Q: The target is a BTB domain-containing protein from Rhizophagus.

Target sequence: MSKQFFPNLSQNYIEILNDDEYYDITIEVGEDPNVKIFRSHMIILYYRSPFLRRTLASNKKNDNGVLSHVKLPNISPDIFQIILKYIYGGVISLNEQEPSKILKVLVAADQLLLQELIDYLQTYLIENKSEWMEQYFELIYQASFQSNSLLELQQYCTSFI

Starting binder: MTEEERIRYEELARRAASLLVRMSRLLKKFLRTGDEADKRRPDELNRQFTQAEREIAEIEERN

A: All structures and effects on binding here are computed, reflecting a model's judgment of the interface rather than any measurement.

Q: The first step is K39D, in the binder's second helix. What does it do?

A: The starting design has no reliable pose, so Lys39 has no assignable partners. The mutation is predicted to weaken binding. The pose stays uncertain, and contacts offer no explanation.

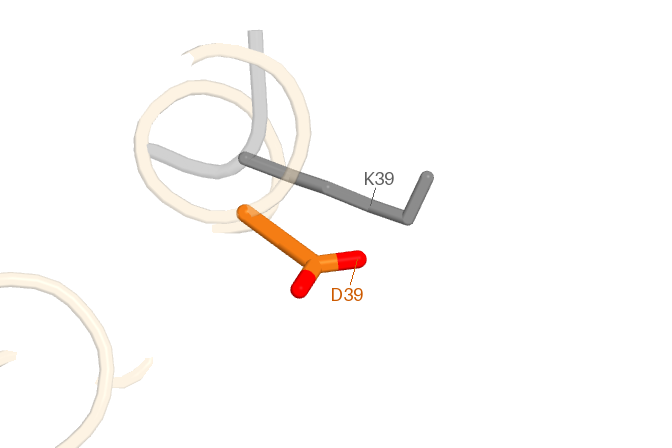
K39D, with the old binder overlaid on the new pose and no target residue near enough to draw; close-ups show old side chains in gray, new ones in orange and target residues in blue. Only one of the repeated predictions is pictured each time, with dashes for its possible hydrogen bonds; a bond that most other predictions lack is treated as absent in the text.

Q: What about N46W, in the same helix?

A: Asn46 also has no defined contacts. Predicted binding is about the same. Tryptophan lies against target Ile44, Tyr47 and Arg48, but brings no clear benefit and is not kept.

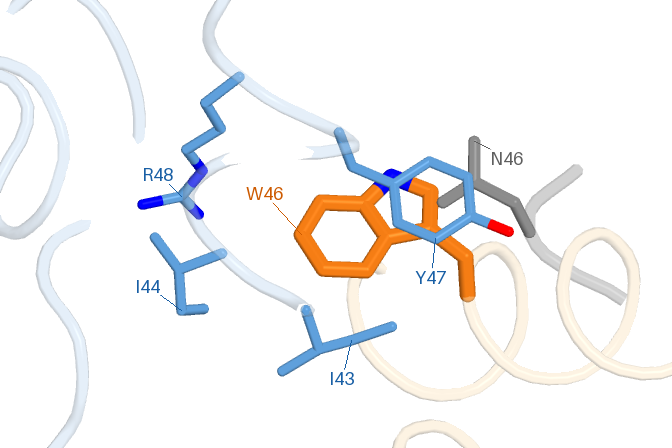
N46W with target Ile43, Ile44, Tyr47 and Arg48.

Q: And E53D, which shortens an acidic side chain?

A: Glu53, in the second helix, has no settled partners. The result is a predicted loss, with no dependable pose to explain it.

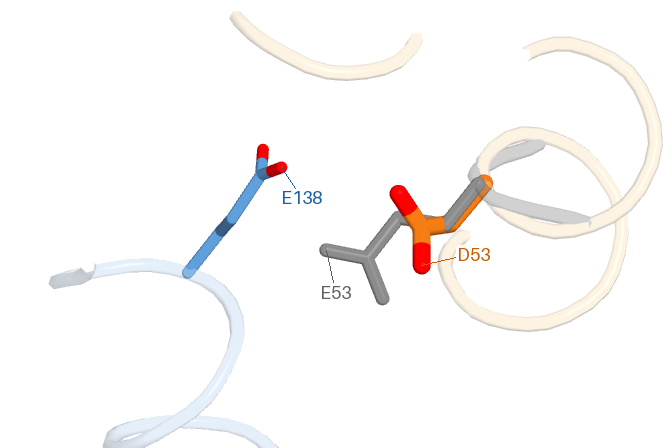
E53D with target Glu138, the old binder overlaid on the new pose.

Q: How does K28L fare, in the first helix?

A: Lys28 cannot be placed against the target either. Swapping its charge for a hydrophobic group is predicted to impair binding, and the pose remains unresolved.

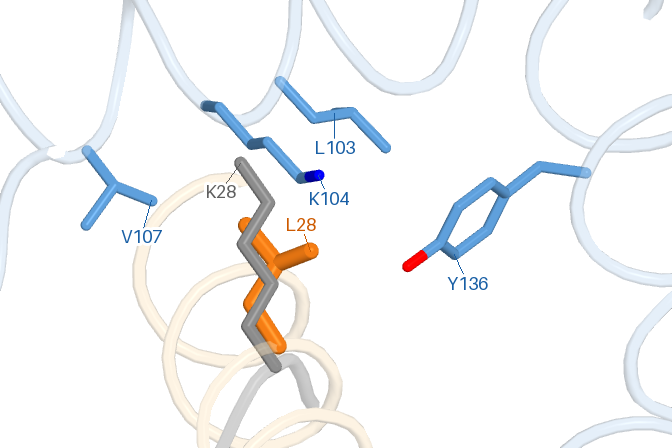
K28L with target Leu103, Lys104, Val107 and Tyr136, the old binder overlaid on the new pose.

Q: What happens with P42T?

A: Pro42 sits in the second helix, without assignable contacts. The mutation is predicted to strengthen binding, and this design becomes the current lead. Thr42 rests against target Tyr47 in a now credible pose. Proline lacks the backbone NH that helices use for hydrogen bonding, so replacing it may also steady the helix.

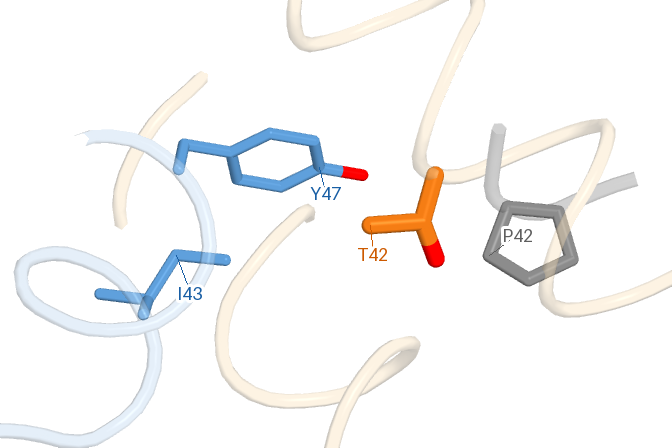
P42T with target Ile43 and Tyr47.

Q: What does L31M do on that background?

A: Leu31, in the first helix, only grazes target Met42, Leu56, Ala57, Lys60 and Lys61. Predicted binding is essentially unchanged, so leucine stays. Methionine settles against target Tyr46, Leu56 and Ala57, but binder Leu20 loses target Ile44, perhaps offsetting that.

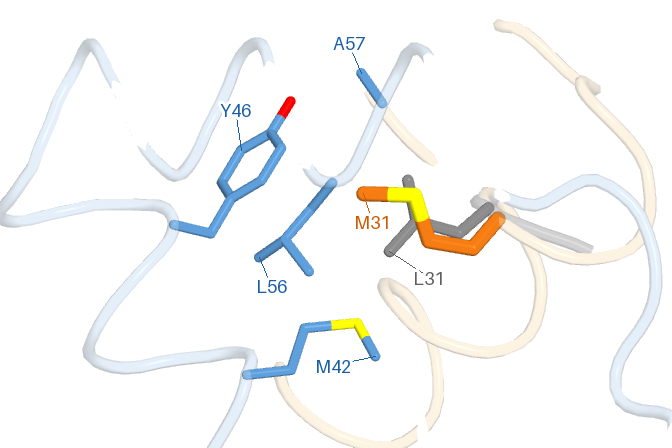
L31M with target Met42, Tyr46, Leu56 and Ala57.

Q: And N46F?

A: In the current lead, Asn46 leans on target Tyr47. With phenylalanine, predicted binding is weaker. The pose becomes unreliable, leaving the cause unclear.

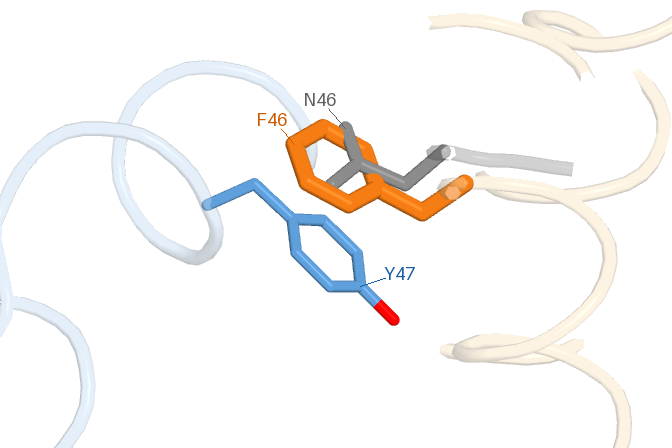
N46F with target Tyr47.

Q: What about F49S, further along the second helix?

A: Phe49 contacts target Leu9. Serine brings a large predicted loss. No convincing pose remains, probably because a small polar group cannot replace the ring's hydrophobic surface.

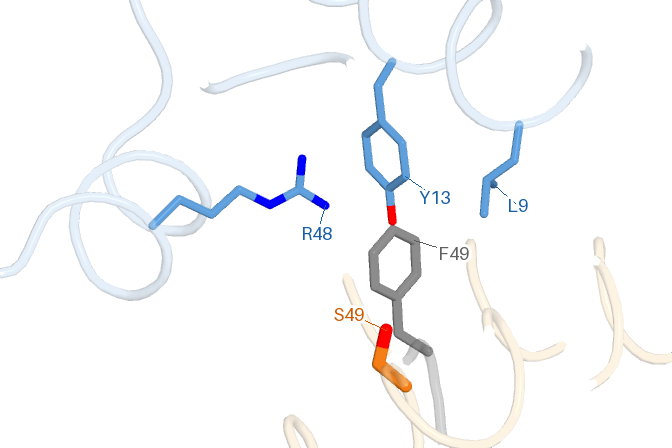
F49S with target Leu9, Tyr13 and Arg48.

Q: How does K39D fare with Thr42 in place?

A: Lys39 just brushes target Tyr46. This time the mutation is predicted to improve binding, and it joins the current lead. Asp39 hydrogen-bonds to target Tyr46 and forms a salt bridge with target Arg53, though binder Leu20 loses target Tyr13. An acid suits the nearby arginine, but apparently helps only once Thr42 has established the pose.

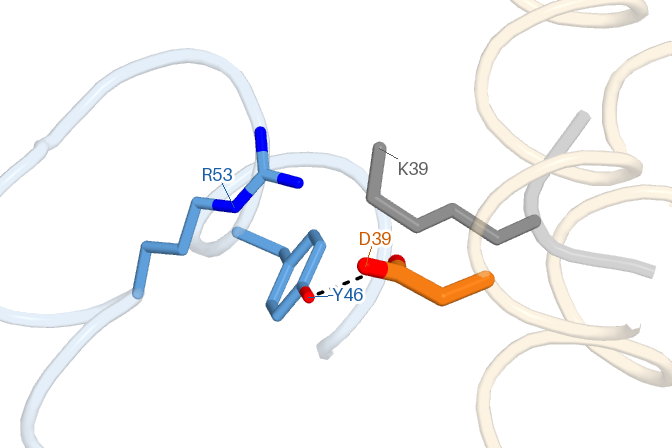
K39D with target Tyr46 and Arg53.

Q: And N46F, now alongside Asp39?

A: Asn46 still touches target Tyr47. The mutation is again predicted to weaken binding. Phenylalanine meets the same tyrosine, while binder Met23 loses contact with it. The ring may disturb local packing, though size alone is a poor explanation, since tryptophan is neutral in the starting design.

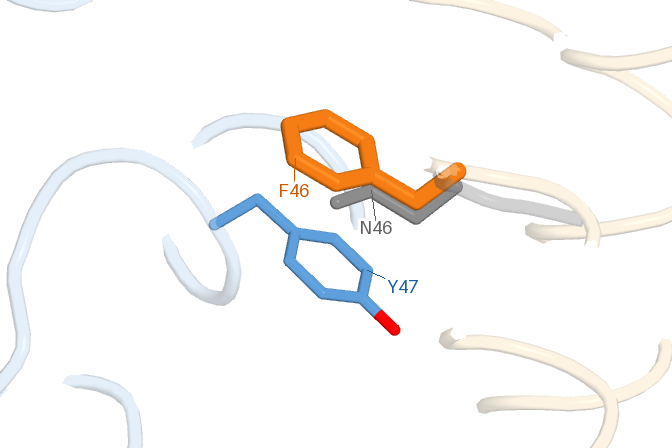
N46F with target Tyr47.

Q: What does D43Q do?

A: Asp43, in the second helix, forms a salt bridge with target Arg53 and hydrogen bonds with target Tyr47, including through backbone. Predicted binding is far weaker. The pose is no longer trustworthy, plausibly because the longer, neutral glutamine cannot reproduce that network.

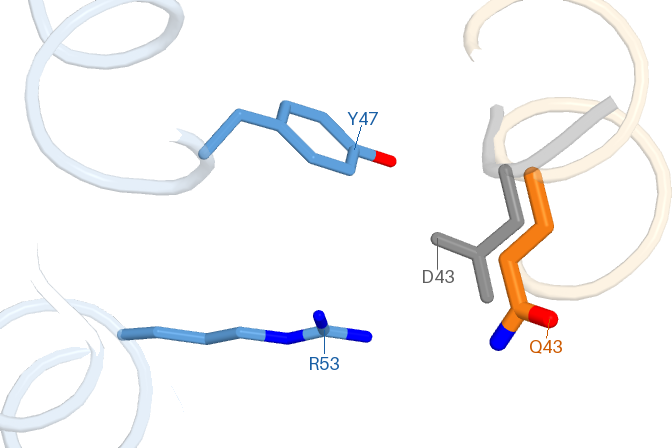
D43Q with target Tyr47 and Arg53.

Q: And D39W?

A: Asp39 links target Tyr46 and Arg53. The variant is predicted to bind much more weakly. It has no reliable pose; tryptophan removes the charge pairing and may be too bulky here.

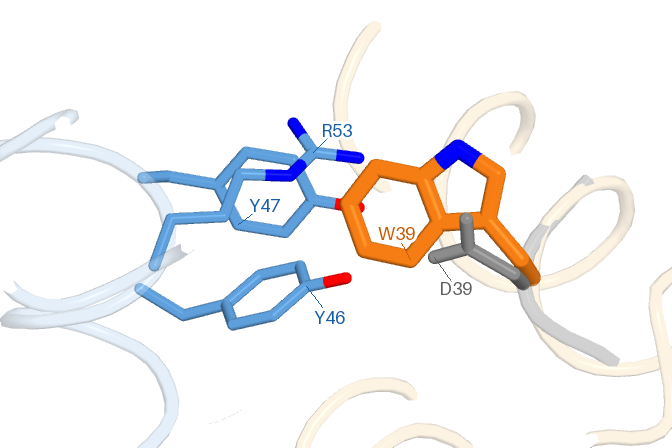
D39W with target Tyr46, Tyr47 and Arg53, the variant overlaid on the earlier pose.

Q: What happens with K28H?

A: Lys28 lies against target Asp24 and Met42, forming a salt bridge with the aspartate. Predicted binding hardly changes, and lysine stays. Histidine keeps both neighbours and hydrogen-bonds to the aspartate, which may substitute for the bridge. Binder Phe49 and Glu53 lose contact with target Tyr13.

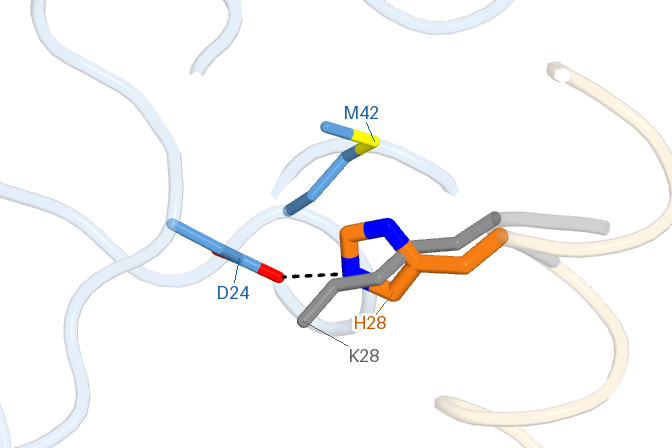
K28H with target Asp24 and Met42.

Q: What about L27W, next door?

A: Leu27 nestles against target Met42, Ile43 and Tyr46. Tryptophan is predicted to impair binding severely. The pose becomes uncertain, suggesting that this hydrophobic patch lacks room for the double ring.

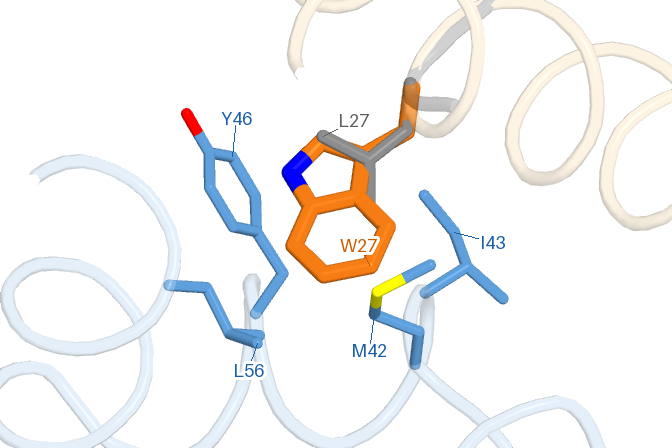
L27W with target Met42, Ile43, Tyr46 and Leu56, the variant overlaid on the earlier pose.

Q: How does D43R fare?

A: Asp43 engages target Tyr47 and Arg53, as before. Reversing its charge gives a large predicted loss. No credible pose survives. Arginine would probably repel target Arg53, but glutamine's similar result suggests that losing the short acid is damaging enough.

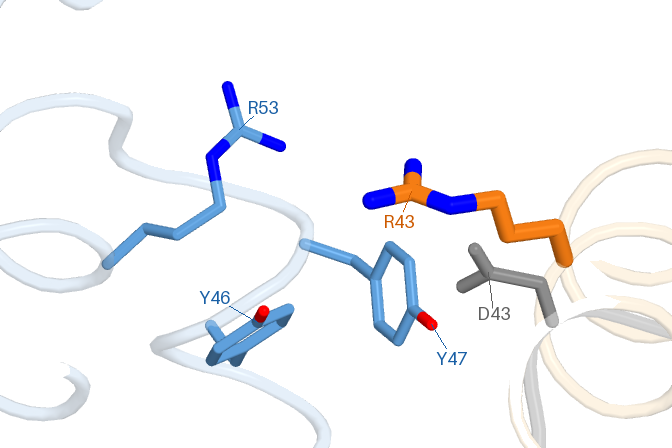
D43R with target Tyr46, Tyr47 and Arg53.

Q: What does L31M do with both Thr42 and Asp39 present?

A: Leu31 now sits against target Met42, Leu56 and Lys60. The mutation is predicted to strengthen binding greatly and enters the current lead. Met31 keeps those partners, adds target Tyr46 and makes a backbone-to-backbone hydrogen bond with target Lys61. Binder Leu20 regains target Tyr13, while binder Glu53 loses it. Only Asp39 distinguishes this background from the one where methionine is neutral, so it may position the binder to let the flexible side chain fit.

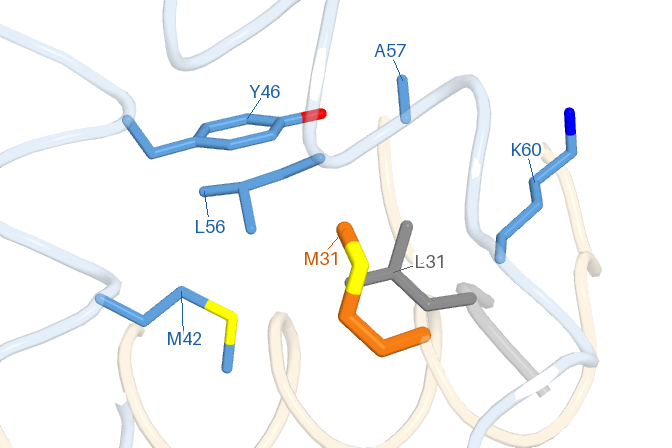
L31M with target Met42, Tyr46, Leu56, Ala57 and Lys60.

Q: And T33E, at the end of the first helix?

A: Thr33 makes only glancing contact with target Lys61. Predicted binding is weaker, so threonine stays. Glutamate also just skims the lysine, forming no salt bridge. Binder Leu20 loses target Leu17 and binder Glu53 loses target Pro7, which may reflect a shifted pose.

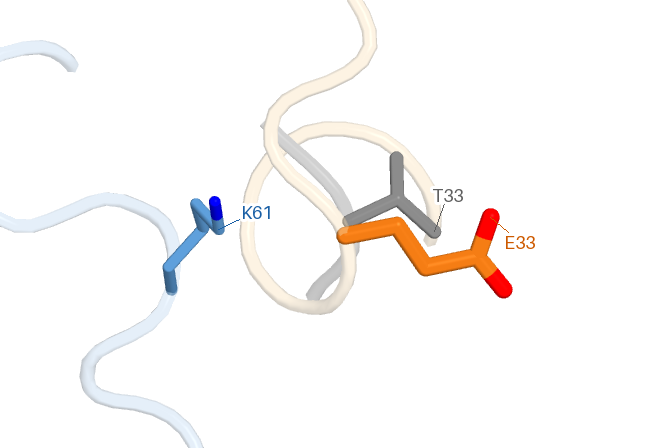
T33E with target Lys61.

Q: Which design comes out best overall?

A: The one carrying P42T, K39D and L31M. It has a confidently modelled interface and is predicted to bind far more tightly than the start.

Final binder: MTEEERIRYEELARRAASLLVRMSRLLKKFMRTGDEADDRRTDELNRQFTQAEREIAEIEERN

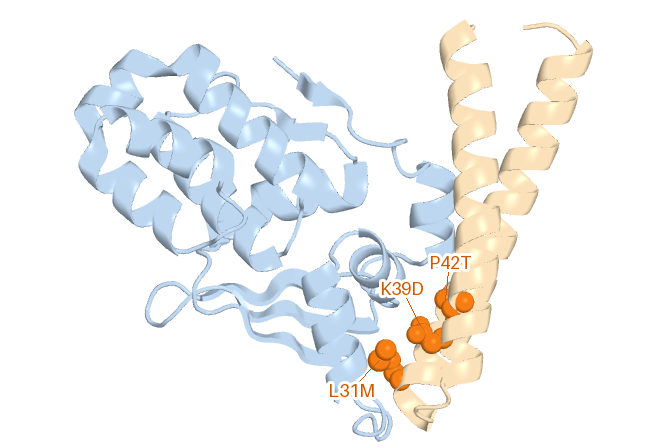
The final complex, with the target in pale blue, the binder in pale orange and side chains that differ from the start as orange spheres.

Q: What does this target want from a binder?

A: The predictions favor hydrophobic packing beside an acidic anchor. On the binder's first helix, Leu20, Met23, Leu27 and Met31 cover a surface running from target Tyr13 and Leu17 across Met42, Ile43, Tyr46 and Tyr47 to Leu56. Position 27 prefers leucine to tryptophan, and position 31 benefits from methionine once Asp39 is present. Position 28 accepts lysine or histidine, both able to pair with target Asp24.

On the second helix, the predictions favor short acids at 39 and 43, facing target Arg53 and the neighbouring tyrosines, threonine at 42 against target Tyr47, and a large hydrophobic group at 49 near target Tyr13. Binder Glu36 and Glu53 add salt bridges to target Lys60 and Arg48, respectively.

They argue against proline at binder position 42, replacing either anchoring aspartate, tryptophan at 27, phenylalanine at 46, serine at 49 and glutamate at 33. Context matters too: K39D and L31M become predicted gains only after other mutations are in place.